The target is a 4,5-dioxygenase from Alphaproteobacteria.

Target sequence: MNDPGRTVRPVTDITDYHAHVYYDEGTSKAAAQQLRAAIVAAGFDVALGRWHDDPVGPHPVGSFQIAFAASDFASLVPWLALNHGQNAVLIHPNTDDPVADHSDHALWLGRQLELDIPLLKRLLAKFRASEKDDTA

Starting binder: QRLTRREREMEAEVRAVIRGVFRKFGLPENDSSWSDGFNPFKARARRAIRKRFRGNPAALRRALRAFDRLFR

Computed backbone of the complex, before any changes:
């Protein structure tokens, strides 16, 4: 009997990471501003994204992104776990499977939000269709 | 981050290229809809930037920096 065994993926499939700090306009944005200032003051070598006060992509509320390398994971992620306060934080790897990266591979600090995964699937399907057109 | 006049002008050119790509594929064209999380058409827009500035390495470097800021 052939049983499909568990495939063990190497961590080298991960190219880098994103964290997303979530906030709404009236109650948690001020806390997000303080958290962002604290990240800067802590001196992490990370790339901070723009403030998005409206939903963008799969993110259901306001957010900003932190892009960071695997070498920063062990310092940044524990720091966020202790310091995220009232702001939910998504942490995800970037692999060849962006849908899984925002679902099965996701780590959450605080409350888990419902991401628009159907949107990611639709965008990916549209992108793959456009790749066939470009190979002509 | 404070941008110079030259950097703001490059950002406007890059926005126009991105909008053209997104319009072609029926995606939202305003930059408030652009995600710095995941957007598979980001790679296609980046290729359009390389094509637009082919032959001008200095302008291409500035354009790619502006592109990265817009999607971050």
């Amino acid at each position: 009997m052939n049983d499909p065994g568990r495939t063990v993926r190497p961590v080298t499939d991960i190219t880098d990471y994103h964290a997303h700090v979530y906030y709404d306009e009236g109650t948690s944005k001020a806390a997000a501003q303080q958290l962002r200032a604290a990240i800067v003051a802590a001196g992490f070598d990370v790339a901070l994204g723009r403030w998005h006060d409206d939903p963008v992509g799969p993110h259901p509320v306001g957010s900003f992104q932190i892009a960071f390398a695997a070498s920063d994971f062990a310092s940044l992620v524990p720091w966020l776990a202790l310091n995220h306060g009232q702001n939910a934080v998504l942490i995800h790897p970037n692999t060849d499977d962006p849908v899984a990266d925002h679902s099965d591979h996701a780590l959450w600090l605080g409350r888990q939000l419902e991401l628009d995964i159907p949107l990611l699937k639709r965008l990916l399907a549209k992108f793959r269709a456009s790749e066939k057109d470009d190979t002509a | 981050q404070r941008l110079t006049r030259r950097e703001r002008e490059m950002e406007a050119e890059v926005r126009a290229v991105i909008r053209g790509v997104f319009r072609k594929f029926g995606l939202p064209e305003n930059d408030s809809s652009w995600s710095d999380g995941f957007n598979p058409f980001k790679a296609r827009a980046r290729r359009a930037i390389r094509k637009r500035f082919r032959g001008n390495p200095a302008a291409l470097r500035r354009a790619l920096r502006a592109f990265d800021r817009l999607f971050r």

Every structure and binding outcome that follows was predicted by computation, and none was measured.

The first variant made two changes to the binder, S33E and R44K. Loop residue S33 only grazed the target's V56, while R44, in helix 2, hydrogen-bonded to the target's S130 and formed a salt bridge with D134. The pair was predicted to stabilize the complex and became the current lead. E33 still just brushed V56, but K44 lay against the target's F127 and S130 and paired with both E131 and D134. Lysine may fit this acidic patch better, though the changes came together.

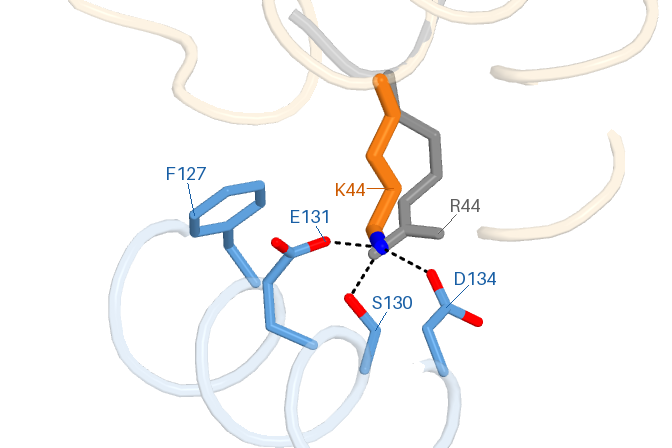
R44K beside the target's F127, S130, E131 and D134, with the old side chain gray, the new one orange and target residues blue. Only one of the repeated predictions is pictured each time, with dashes for its possible hydrogen bonds; a bond that most other predictions lack is treated as absent in the text.

Next came F41M in helix 2, where phenylalanine rested on the target's K126 and F127. Predicted binding was reduced. Methionine reached only F127, suggesting that a broad, rigid ring covers this surface better than a flexible chain.

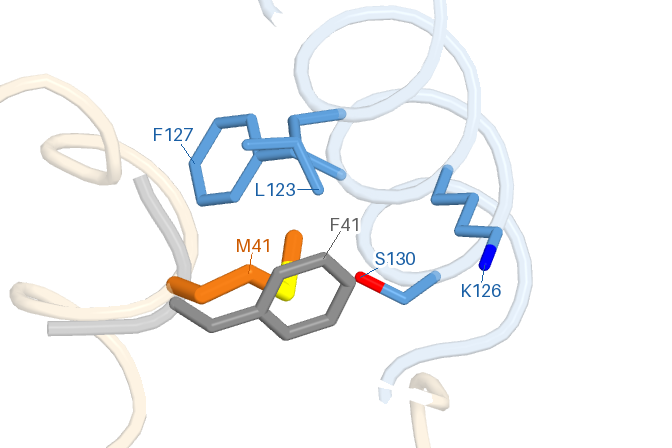
F41M with the target's L123, K126, F127 and S130.

L70I altered a helix 3 residue whose backbone hydrogen-bonded to the target's R50. This variant was predicted to bind more tightly and was kept. I70 hardly met R50, but the binder's D36 made hydrogen bonds to the target's R50 backbone and H52, so the benefit may have been indirect.

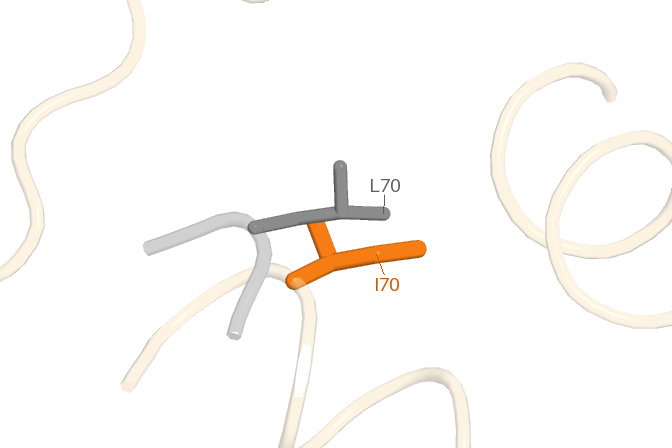
L70I, with no target residue near enough to draw.

K44R restored arginine where lysine touched the target's F127 and S130 and paired with E131 and D134. It was predicted to destabilize the complex. Arginine bonded to S130 and D134 but missed E131. This isolated change supported lysine, probably because it engaged both acids.

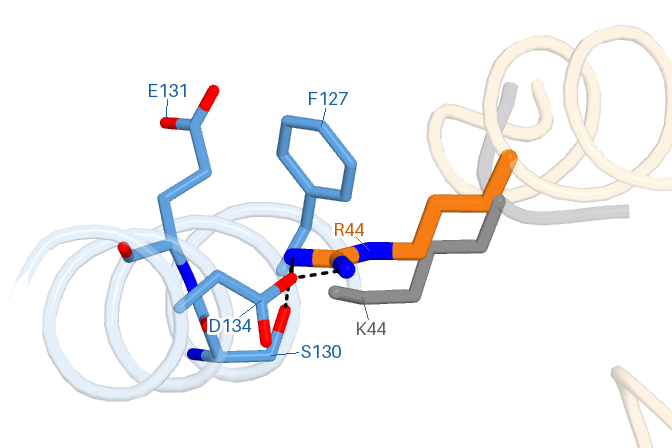
K44R with the target's F127, S130, E131 and D134.

G20A in helix 1 and A43Q in helix 2 replaced residues with no consistent target contact. Predicted binding improved, and both joined the current lead. A20 stayed off the interface and Q43 lightly touched the target's F127. Alanine favors a helix more than glycine does, but the contacts explain little.

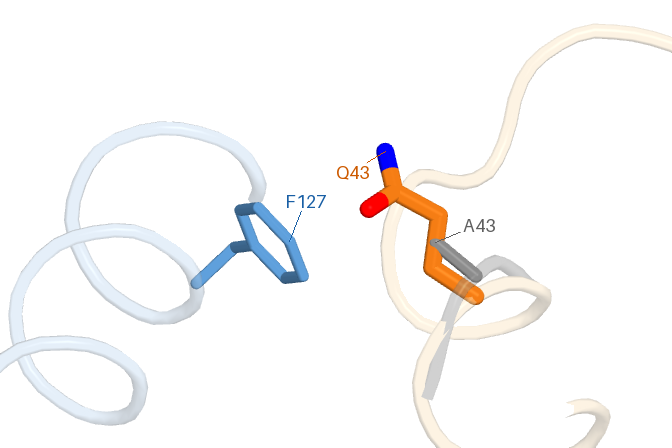
A43Q beside the target's F127.

D31L and K44F followed. The backbone of loop residue D31 bonded to the target's R50, and K44 held the salt bridges to E131 and D134. The variant was predicted to bind far more weakly. No reliable binding arrangement emerged. Both changes swapped a charge for a hydrophobic group, and either could have been responsible.

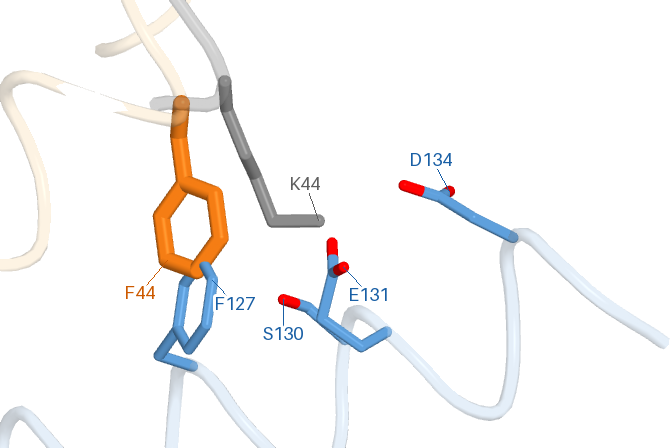
K44F, laid onto the earlier design's pose, with the target's F127, S130, E131 and D134.

F41M was then combined with R47S. F41 now lay against the target's L123, K126 and F127, and R47, also in helix 2, paired with E131. Predicted binding was sharply reduced. The binder shifted, M41 missed K126, and S47 made no lasting contact. F41M alone had cost less in an earlier lead, so losing the salt bridge probably added to the damage.

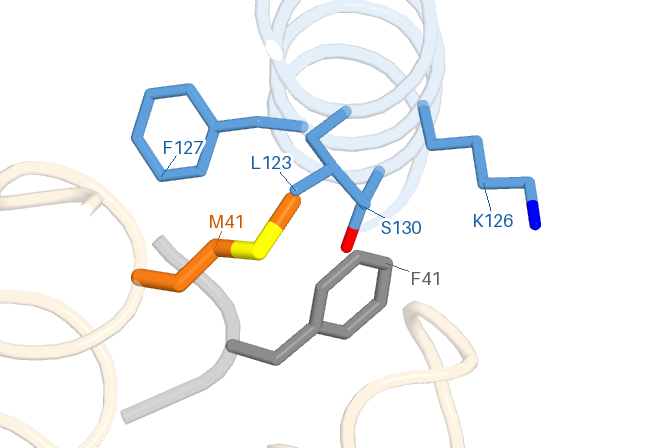
F41M with the target's L123, K126, F127 and S130.

D31N and E33I changed two acidic loop residues, one bonded through its backbone to the target's R50 and the other skimming V56. Together they were predicted to destabilize the complex greatly. Both new residues made only glancing contacts, and the loop lost backbone bonds to the target's R50 and H52. The binder's R15 also came near R50, so the loop's negative charge may have helped offset repulsion.

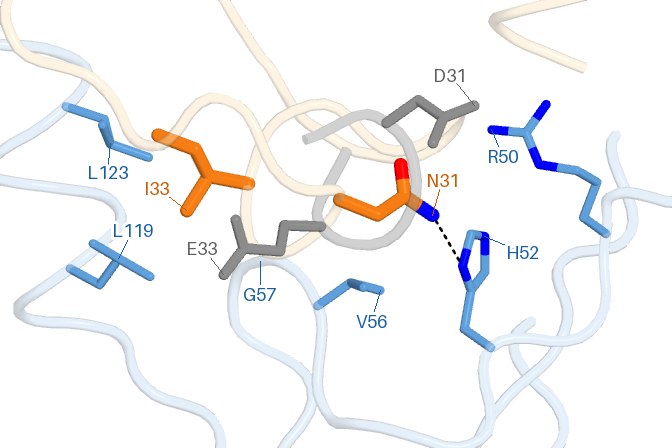
D31N and E33I, with the old binder laid onto the new pose, near the target's R50, H52, V56, G57, L119 and L123.

S32N and F38R also fell in the loop. The S32 backbone bonded to the target's H52, and F38 nestled against P98, L120 and L124. This variant was predicted to bind more weakly. R38 found hydrogen bonds to the target's N94 and T95 and a salt bridge to D101, but the binder moved and N32 lost H52. The new polar contacts apparently could not repay the lost packing and backbone bonds.

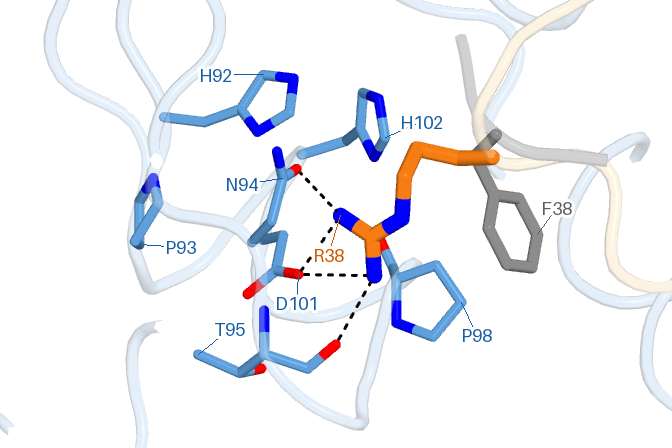
F38R with the target's N94, T95, P98, D101 and H102.

The next pair was D36Q and F41I. Loop residue D36 formed a salt bridge with the target's R50 and hydrogen bonds to its backbone and to H52, while F41 covered L123, K126 and F127. Predicted binding fell steeply. The binder shifted, with Q36 keeping H52 but losing R50, and I41 touching only F127. The missing charge and missing ring were both plausible causes.

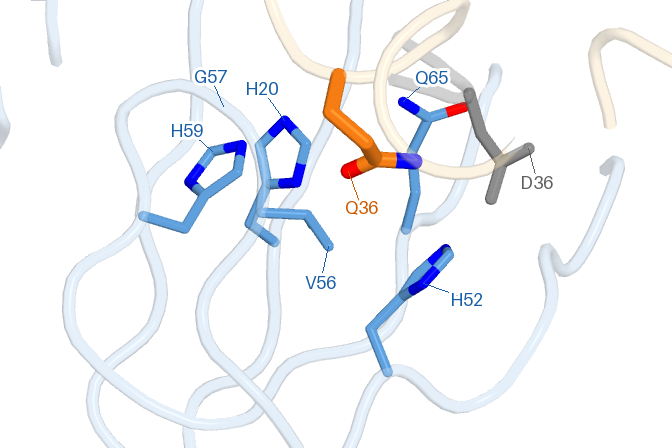
D36Q, with the old binder laid onto the new pose, near the target's H52, V56, G57, H59 and Q65.

V21I enlarged a helix 1 residue that had no regular contact with the target. It was predicted to destabilize the complex severely. I21 did not reach the target either, yet the binder moved and its W34 and D36 lost their bonds to the target's R50. The extra methyl group may have disturbed the binder's own packing.

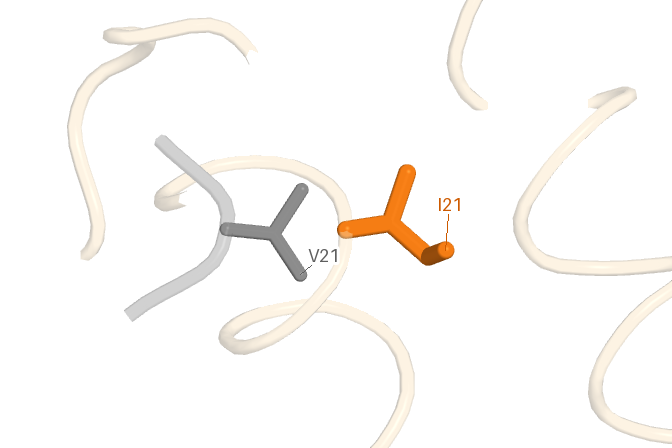
V21I, with no target residue near enough to draw.

F38S and K44E replaced the ring lying on the target's P98, L120 and L124 and the lysine paired with E131 and D134. The variant was predicted to bind much more weakly. The binder slid, S38 only skimmed the hydrophobic patch, and E44 kept just F127. Serine was probably too small, and glutamate likely repelled the target's acids, but their effects could not be separated.

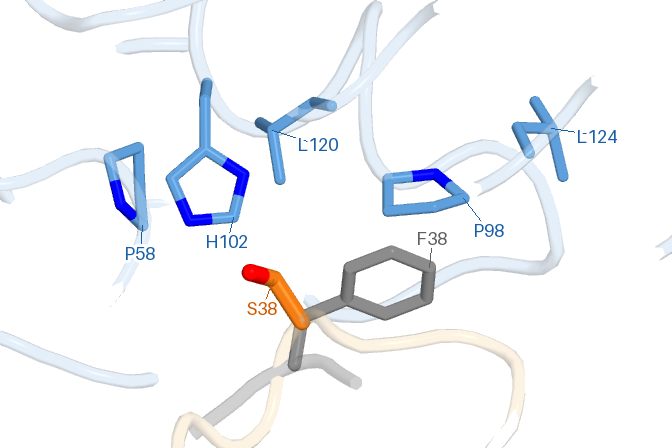
F38S with the target's P58, P98, H102, L120 and L124.

W34Y changed a loop residue whose backbone bonded to the target's R50. Predicted binding was greatly reduced. Y34 scarcely touched R50, and the binder's D31 and S32 lost their backbone bonds too. Tryptophan's larger ring may have held the loop in shape.

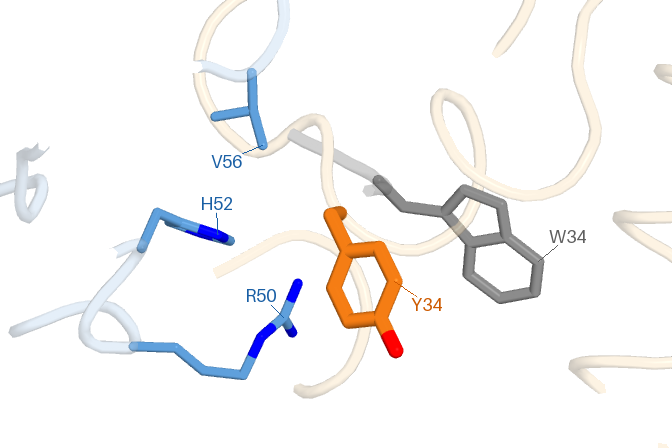
W34Y with the target's R50, H52 and V56.

P40F, in helix 2, replaced a proline resting on the target's L123 and F127. This change was predicted to destabilize the complex markedly. F40 traded L123 for P98, while the binder's W34 and D36 lost their bonds to the target's R50. A compact, rigid proline probably set the junction of loop and helix in a way the bulky ring could not.

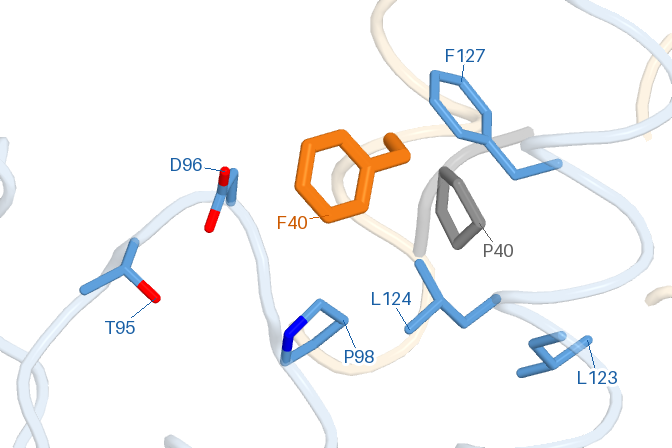
P40F with the target's P98, L123, L124 and F127.

G37S came with R47W. The backbone of loop residue G37 bonded to the target's Q65, and R47 paired with E131. The variant was predicted to bind far more weakly. S37 reached the target's H59 and H102, but W47 found no stable partner. The lost salt bridge was again a suspect, though neither change was tested alone.

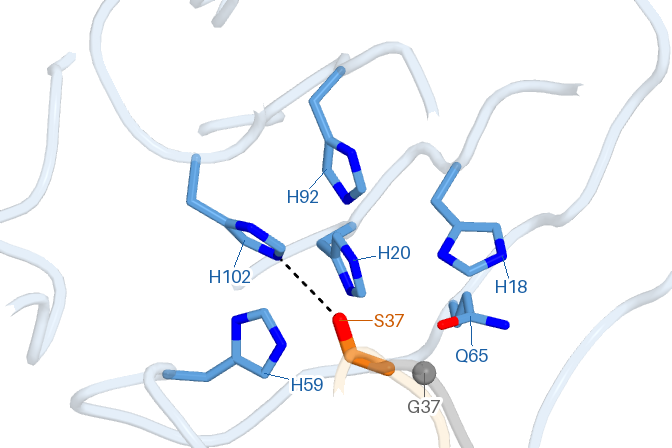
G37S with the target's H18, H20, H59, Q65, H92 and H102.

D36E and G37D altered the aspartate that engaged the target's R50 and H52 and the glycine bonded to Q65. They were predicted to stabilize the complex and gave a new current lead. E36 preserved the bonds to R50 and H52 and also lay against G49. D37 kept Q65 and hydrogen-bonded to the target's H18, H20, H59 and H102. A carboxylate seemed well suited to this histidine cluster, although the gain belonged to the pair.

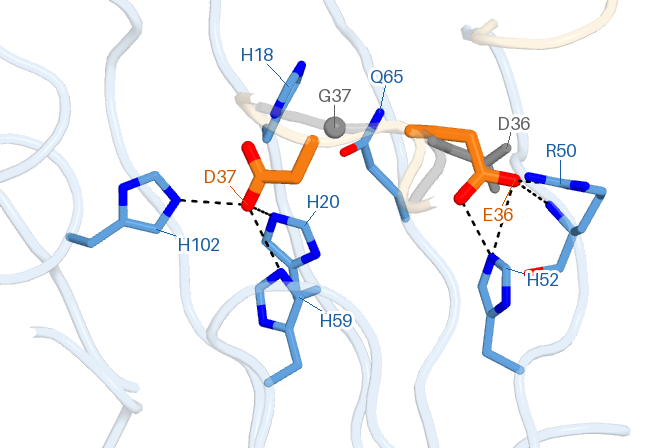
D36E and G37D with the target's H18, H20, R50, H52, H59, Q65 and H102.

L27M and E36S changed a loop leucine that grazed the target's L123 and the glutamate holding R50 and H52. Predicted binding dropped sharply. M27 settled against L123, but S36 lost both partners and the binder's D37 lost its bond to the target's H18. Serine was probably too short, and lacked the charge, to hold that site.

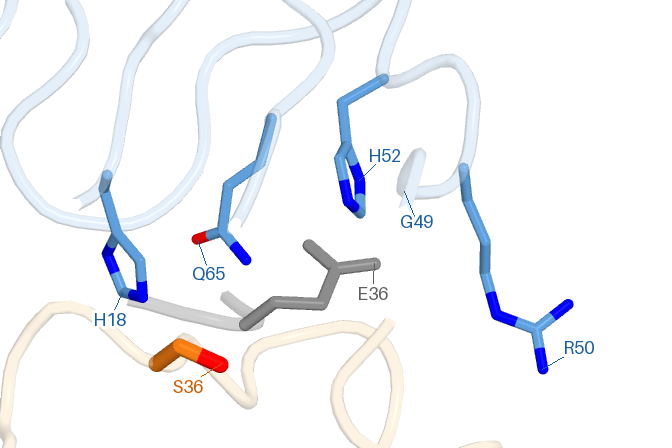
E36S with the target's H18, G49, R50, H52 and Q65.

E36S was also paired with F25A. Besides the glutamate at the target's R50 and H52, this removed a helix 1 ring that lay on S130, from a residue whose backbone bonded to K126. The combination was predicted to destabilize the complex strongly. S36 bonded to the target's Q65 instead, A25 barely reached K126, and the loop lost backbone bonds to R50. Either change could have loosened the fit.

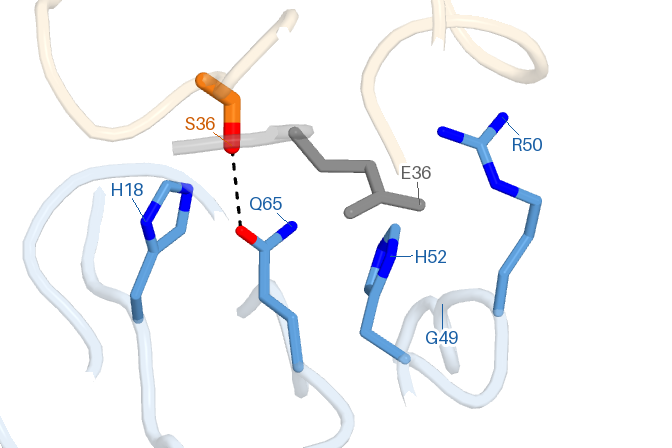
E36S with the target's H18, G49, R50, H52 and Q65.

F25A was then made alone, at the residue touching the target's K126 and S130. It was predicted to bind much more weakly, so this change was costly even without E36S. A25 kept only a faint contact with K126, and the binder's E36 lost its bonds to the target's R50 and H52. The ring may therefore have helped position the wider interface.

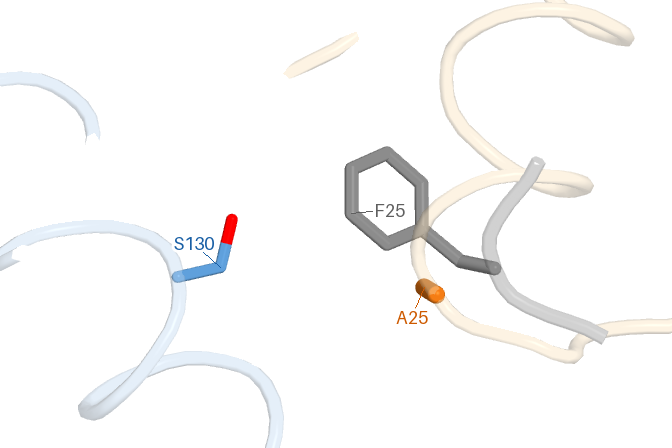
F25A beside the target's S130.

The best design overall carried G20A, S33E, D36E, G37D, A43Q, R44K and L70I. It was predicted to bind far more tightly than the starting binder, with a confidently modelled interface.

Final binder: QRLTRREREMEAEVRAVIRAVFRKFGLPENDSEWSEDFNPFKQKARRAIRKRFRGNPAALRRALRAFDRIFR

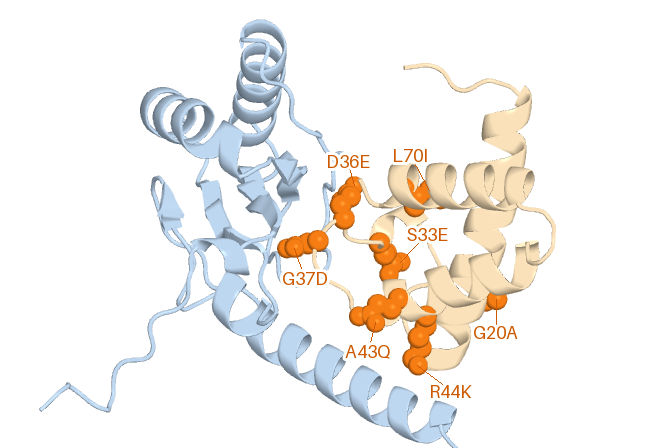
The final complex, with the target pale blue, the binder pale orange and side chains that differ from the start as orange spheres.

For this target, the predictions favor a binder with an acidic loop and a helix that is both hydrophobic and basic. In the loop, they favor glutamate at binder position 36 against the target's R50 and H52, together with aspartate at 37 among H18, H20, H59 and H102. The binder's D31, S32 and W34 supply backbone bonds to R50 and H52, with tryptophan preferred to tyrosine at 34.

On the hydrophobic side, they favor phenylalanine at binder position 38 against the target's P98 and L124, proline at 40 and phenylalanine at 41 against L123 and F127, and phenylalanine at 25 beside K126 and S130. Lysine at binder position 44 and arginine at 47 complement the target's acidic patch at E131 and D134.

The predictions argue against shrinking the aromatic side chains, adding bulk at binder positions 21 or 40, and stripping charge from the loop or from 44 and 47, although the evidence on charge and on position 38 came from paired changes. New contacts seldom helped when the loop lost its hold on the target's R50 and H52.